Biochemist: The target is the EIIA component of an ascorbate-specific phosphotransferase system from Negativicutes. Where does our 76-residue minibinder sit on it?

Target: MEVFNEQYVQYIDQEHVSWKSLIQMAGQPLLDDGLIAQEYIDEIITTCKEKGPYMNIGPNIVLAHARPLPSTKKAVMALLLSKQPAALLDDPAHKARLWIFLATPDDRSHIELIQKLATLLMDADHVQRILAATSQEELLASVLAE

Starting binder: EESAAEELIEFLKKMLKKILESSEGSPTDFEILLNLLKHFLEFNYDDMPPDEREEFEELIEYIEELAEEYYLLEEQ

Backbone model:
């Protein structure tokens, strides 16, 4: 099972970035590697529109996740740090810079990823070090250092 | 045999214990834990036996109560 692989960790410094674009960009390496299909990325966006901004799980943190689809090949996570905050659902109350993308094919593999994610996100000092990154190299160092 | 949901509940209880034992924990730790748990429940609710759903909901309520108490203590 792949969790965080350096191929799936991205630092983005683009102006006028939208929440939909960030979700697409976070998932794009997984799509390119054939681990998910575009329909999964679309499902995340649709789910967010239908259910509201619950994906904003903490300050500056969005968890982009939807129900498993048959096209998802294995459990994976991707992480994108955007220098420019984007507002989830274009709602300024839900701006975030850290965008975590989660895809799982089944419940068992989902548990392992949620556990790793909880361990990462509930370490506030670690999250702040991630948010403080100003380059791809700094981001990789902070995420993979564990 | 232990279900995926039961394994996650036990893991989250251990994380909660760590937060409560930490002298440097914060209200944000409770917020993130709650949101992860609600997120998991949202995507697995229909597939869970009713017993497990109730156990998750009770854990959410318990954590919400602890977060309220912890947050109030931090305000003093």
């Amino acid at each position: 099972m792949e969790v965080f692989n350096e191929q799936y960790v991205q630092y983005i410094d683009q102006e006028h970035v939208s929440w939909k674009s960030l979700i697409q960009m976070a998932g794009q390496p997984l799509l390119d590697d054939g681990l998910i299909a575009q329909e999964y990325i679309d499902e995340i966006i649709t789910t967010c529109k239908e259910k509201g901004p619950y994906m904003n799980i903490g300050p500056n943190i969005v968890l982009a996740h939807a129900r498993p689809l048959p096209s998802t090949k294995k459990a994976v996570m991707a992480l994108l740090l955007s220098k420019q905050p984007a507002a989830l659902l274009d709602d300024p109350a839900h701006k975030a810079r850290l965008w975590i993308f989660l895809a799982t094919p089944d419940d068992r593999s989902h548990i392992e990823l949620i556990q790793k994610l909880a361990t990462l996100l509930m370490d506030a000092d670690h999250v702040q070090r991630i948010l403080a990154a100003t380059s791809q190299e700094e981001l990789l160092a902070s995420v993979l250092a564990e | 045999e232990e279900s995926a949901a039961e394994e996650l509940i036990e893991f989250l209880k251990k994380m909660l214990k760590k937060i409560l034992e930490s002298s440097e924990g914060s209200p944000t730790d409770f917020e993130i834990l709650l949101n992860l748990l609600k997120h998991f429940l949202e995507f697995n609710y229909d597939d869970m036996p009713p017993d497990e759903r109730e156990e998750f909901e009770e854990l959410i309520e318990y954590i919400e109560e602890l977060a309220e108490e912890y947050y109030l203590l931090e305000e003093q």

Structural biologist: Two binder helices cover a largely hydrophobic stretch, including target I111, A118, L121 and M122. The second also reaches a more polar patch around target H65, R67 and H110. All structures and binding changes here are computed, and none is confirmed by measurement.

Biochemist: Binder M15 touches target M122, L36 meets target A118, and D47 lies near the similarly charged target D107. Does binding drop with M15S+L36Y+D47T?

Structural biologist: Yes, predicted binding drops, and no reliable pose emerges. Serine may sacrifice hydrophobic contact, or tyrosine may crowd the site.

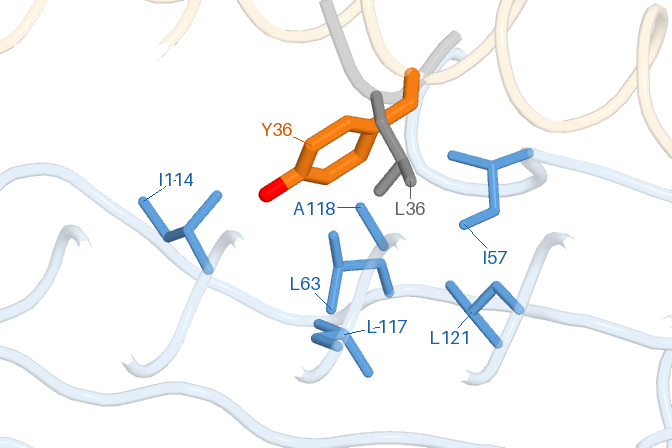
L36Y near target I114, A118 and L121, with the old side chain gray, the new one orange and target residues blue. Dashes in these pictures mark polar contacts in a single prediction; the text follows the consensus of the predictions, so the two can differ.

Biochemist: In helix 1, L8 rests on target I111 and F11 on target Q115. What is predicted for L8I+F11M?

Structural biologist: Decline. The binder's placement becomes uncertain, so contacts cannot explain why.

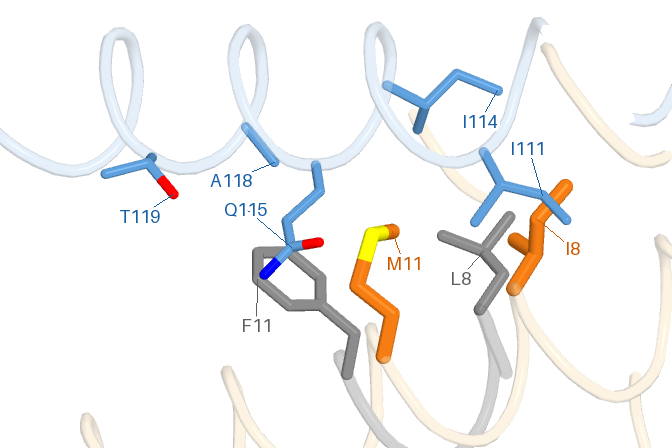
L8I+F11M beside target I111, I114 and Q115.

Biochemist: E7I+L36R replaces a salt bridge to target R108 and the leucine against target A118. What happens to engagement?

Structural biologist: It is predicted to weaken, with no convincing bound arrangement. Burying arginine's charge could be costly, as could losing the bridge.

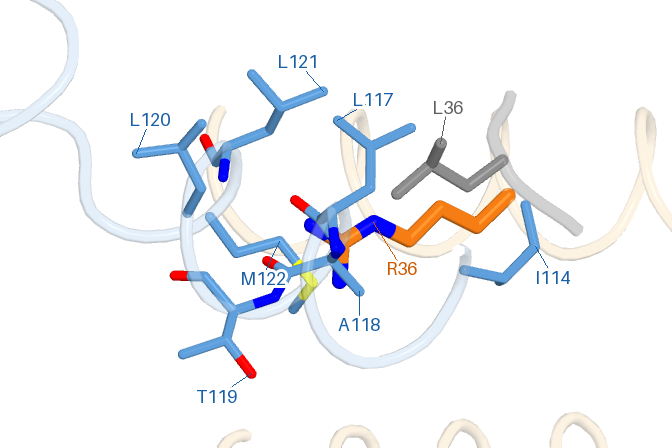
L36R laid onto the earlier pose, near target I114, A118 and L121.

Biochemist: Binder S3 has no steady partner, I19 touches target M122, and N44 grazes target D107 and H110. Which way does S3Y+I19F+N44Q shift affinity?

Structural biologist: Downward, in the prediction. Phenylalanine may fit poorly at 19, but without a dependable pose that is a guess.

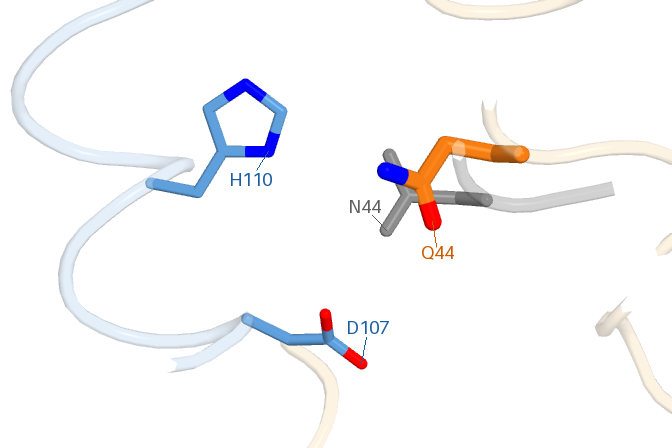
N44Q laid onto the earlier pose, beside target D107 and H110.

Biochemist: Binder A4, T28 and L33 touch target I111, P59 and M122, respectively. Does binding drop with A4L+T28Y+L33F?

Structural biologist: No, predicted binding holds about steady. L4 adds target D107 and R108, Y28 reaches target A124 and hydrogen-bonds to the target's L121 backbone, and F33 still meets M122. Extra contact apparently offers little here, so the mutations are not kept.

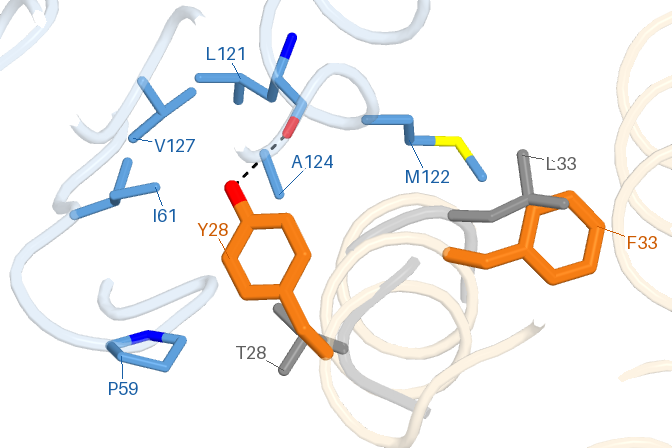
T28Y+L33F near target P59, L121, M122 and A124.

Biochemist: Binder F11 meets target Q115, F40 covers target H110 and I111, and F43 spans target T47, Y54 and H65 through R67. What binding change is expected from F11L+F40D+F43T?

Structural biologist: Essentially none. L11 keeps its partner, D40 hydrogen-bonds to target H110, and T43 retains only target A66. Binder E42 loses its salt bridge to target K51. Gains and losses may cancel.

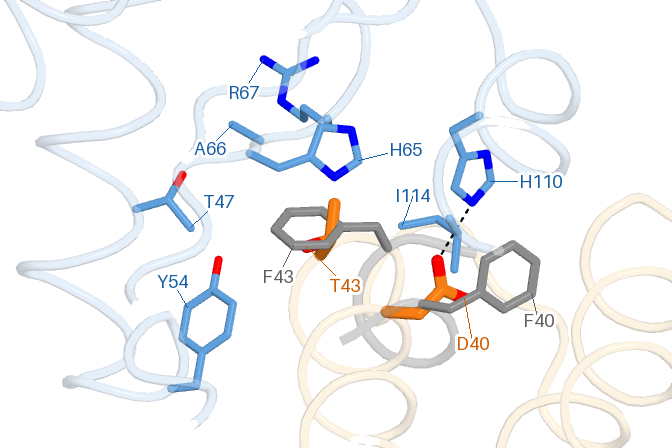
F40D+F43T near target Y54, H65, A66 and H110.

Biochemist: S3T+M15V+G25K+F43L changes two loop residues without steady contacts, the methionine on target M122, and that broadly packed phenylalanine. What follows for engagement?

Structural biologist: Little predicted change, so the starting sequence remains the working design. V15 only brushes target M122, while L43 holds target H65 and A66. Both larger side chains seem dispensable.

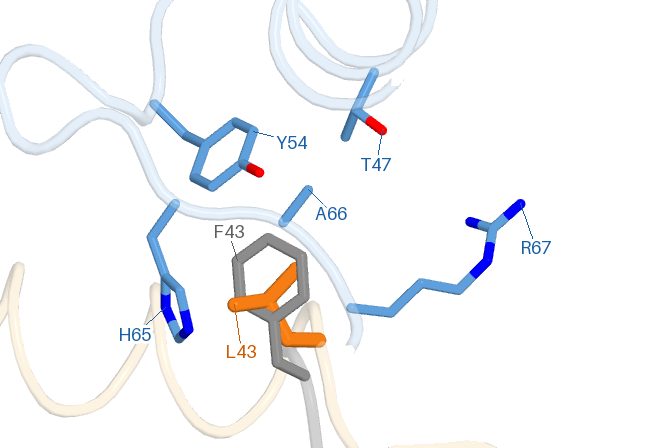
F43L among target T47, Y54, H65, A66 and R67.

Biochemist: Binder E7 pairs with target R108, E31 skims the target's I57 to P59 loop, and L36 sits on target A118. Where does E7Q+E31D+L36N move affinity?

Structural biologist: Predicted affinity falls, and the pose is unresolved. Tyrosine, arginine and now asparagine at 36 all accompany losses, suggesting that leucine suits this nonpolar spot, though no variant isolates it.

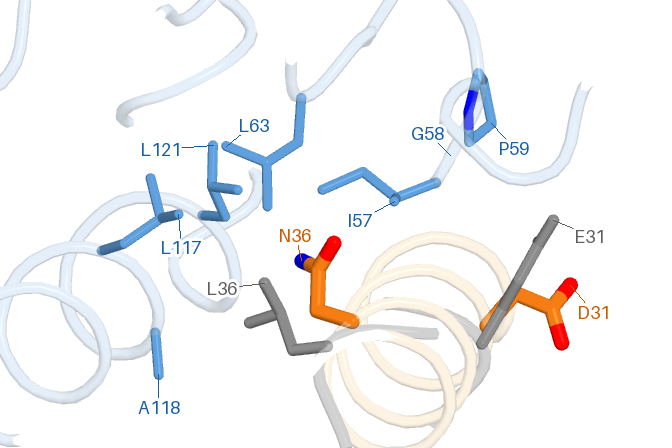
E31D+L36N laid onto the earlier pose, near target I57, P59 and A118.

Biochemist: Binder K14 has no stable contact, D29 grazes target M122, and F43 covers the patch around target H65. Does binding drop with K14E+D29Q+F43L?

Structural biologist: No, it is predicted to climb, and this becomes the working design. Q29 packs against target M122, while N44 and the L43 backbone hydrogen-bond to target R67. Binder D47 no longer sits close to target D107. F43L also appears in a neutral variant, so an uncharged residue beside methionine may matter more.

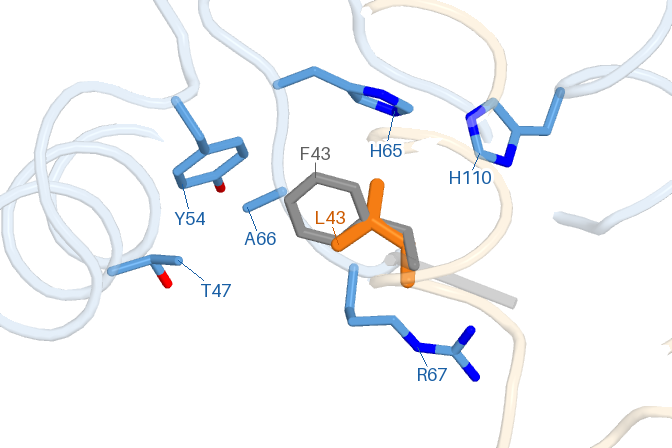
F43L beside target H65, A66, R67 and H110.

Biochemist: Binder F11 touches target Q115, I32 bridges target L121 and M122, and F40 meets target H110 and I111. Your prediction for F11L+I32A+F40I?

Structural biologist: Decline. L11 keeps its partner and I40 shifts to target I114, but A32 loses target M122, and N44 its bond to target R67. Alanine may be too short to span both hydrophobic partners.

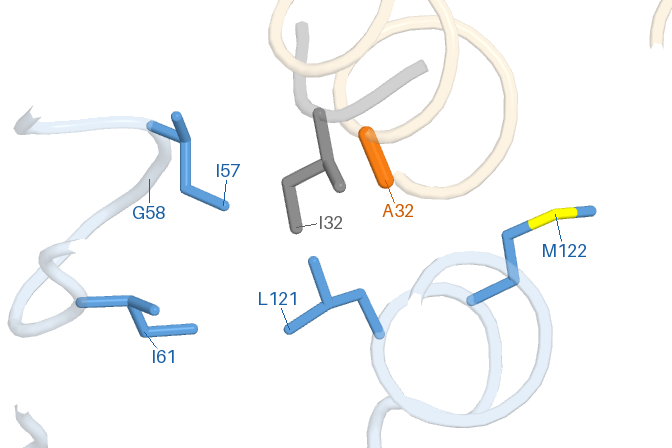
I32A near target I57, L121 and M122.

Biochemist: Binder A4 now skims target R108 and I111, M15 contacts target A118 and M122, and L43 lies along target H65 to R67. How does A4F+M15L+L43Y affect engagement?

Structural biologist: It is computed to stay similar, so nothing carries forward. F4 packs against target D107, R108 and I111, L15 keeps both partners, and Y43 adds target P68 and H110. Losing N44's bond to target R67 may offset that.

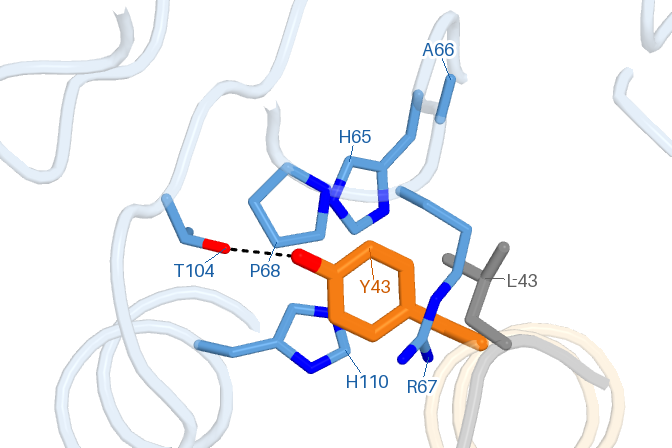
L43Y beside target H65, R67, P68 and H110.

Biochemist: In helix 2, L37 lacks a steady partner, F40 covers target H110 and I111, E42 pairs with target K51, and N44 bonds to target R67. Which way does L37V+F40Q+E42I+N44Y shift affinity?

Structural biologist: Upward, by prediction, making this the working design. Q40 hydrogen-bonds to target H110, I42 lies against target K51 and Y54, and Y44 against target R67, P68 and H110. Glutamine plausibly suits the polar histidine, while isoleucine and tyrosine can use the carbon stems of lysine and arginine.

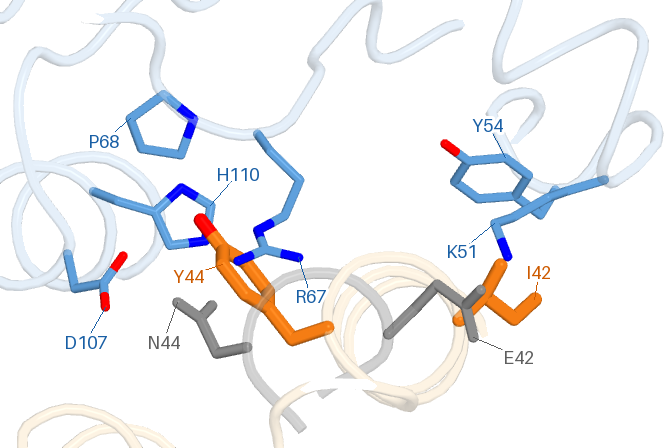
E42I+N44Y near target K51, Y54, R67, P68 and H110.

Biochemist: I32V+H39A+Q40S+I42D alters two of those newcomers, plus I32 on target L121 and M122, and H39 on target Y54, M55, L63 and H65. Does binding drop?

Structural biologist: Yes, modelled binding drops. V32 loses target M122, A39 makes only glancing contact, S40 loses the bond to target H110, and D42 trades packing for a backbone hydrogen bond with target K51. Too much contact probably disappears at once.

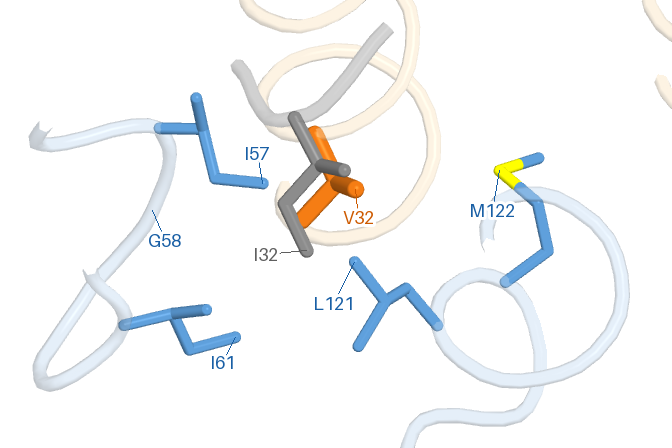
I32V near target I57, L121 and M122.

Biochemist: Binder Q29 touches target M122 and bonds to its backbone, while L43 contacts target H65, A66 and R67. What effect is predicted for Q29S+L43G?

Structural biologist: Negligible. Both replacements scarcely reach the target, though new contacts, such as Q40 with target I114, may compensate. Q29's packing therefore seems inessential. The working design stays.

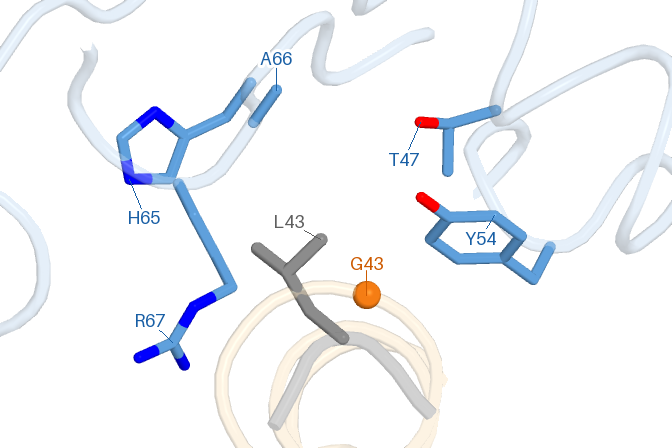
L43G near target Y54, H65 and R67.

Biochemist: Binder F11 rests on target Q115, M15 on target A118 and M122, and H39 on the patch around target Y54. What does F11A+M15V+H39A do to engagement?

Structural biologist: Predicted engagement is far stronger, and all three mutations are kept. A11 touches target Q115 and gains a backbone hydrogen bond with it, V15 retains target A118, and A39 target Y54. Binder L36 and Q40 gain target I114, and Q40 also bonds to target H65. Smaller side chains may let the helices seat better. Context seems important, since M15V also occurs in a neutral variant, and H39A in a worse one lacking Q40.

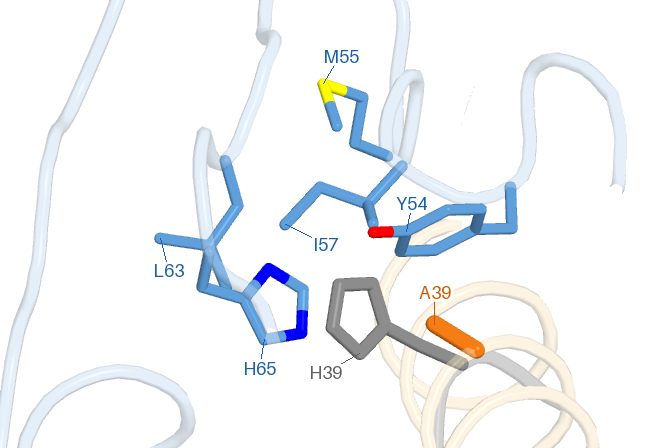
H39A among target Y54, M55, L63 and H65.

Biochemist: Neither E1 at the binder's tip nor L34 in helix 2 steadily contacts the target. Where does E1S+L34A move affinity?

Structural biologist: Predicted affinity rises, and both mutations stay. Neither new residue makes steady contact. Binder I32 gains target I57 and E31 loses target P59, which does not clearly explain the improvement.

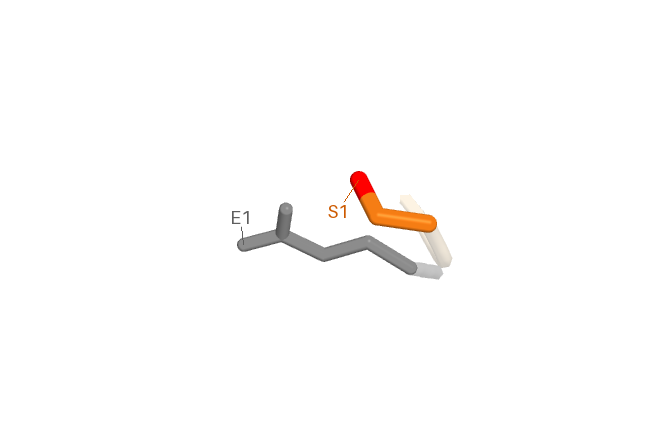
E1S, with no target residue close enough to draw.

Biochemist: Which design is best overall?

Structural biologist: This one, predicted to bind far better than the start. It carries E1S+F11A+K14E+M15V+D29Q+L34A+L37V+H39A+F40Q+E42I+F43L+N44Y.

Final binder: SESAAEELIEALKEVLKKILESSEGSPTQFEILANLVKAQLILYYDDMPPDEREEFEELIEYIEELAEEYYLLEEQ

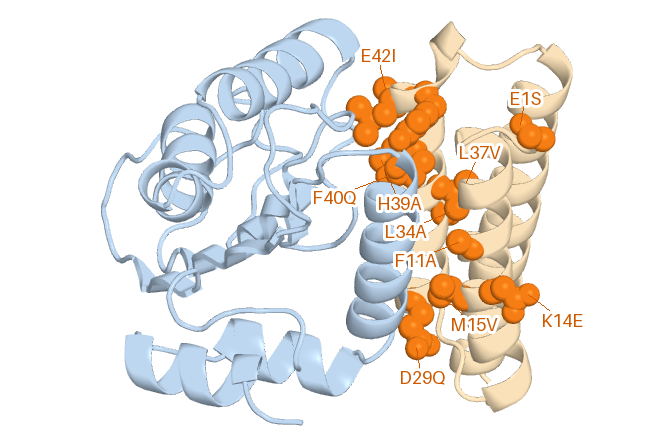
The final complex, with the target pale blue, the binder pale orange and side chains that differ from the start as orange spheres.

Biochemist: What does this target want from a binder?

Structural biologist: Because mutations come in groups, individual preferences are inferences. The predictions favor an aliphatic core: binder L8 on target I111 and I114, I19 on target M122, I32 on target I57, L121 and M122, and L36 on target I114 and A118. Around it, they favor small residues together at binder 11, 15 and 39.

They also favor N35 bonding to the target's I57 backbone, Q40 bonding to target H65 and H110, I42 against target K51 and Y54, and Y44 against target R67 and H110. Binder 29 may be best uncharged, while 43 tolerates many sizes. They disfavor shortening I32 or putting bulky, charged or polar residues at 36, and enlarging residue 4 brings no evident gain.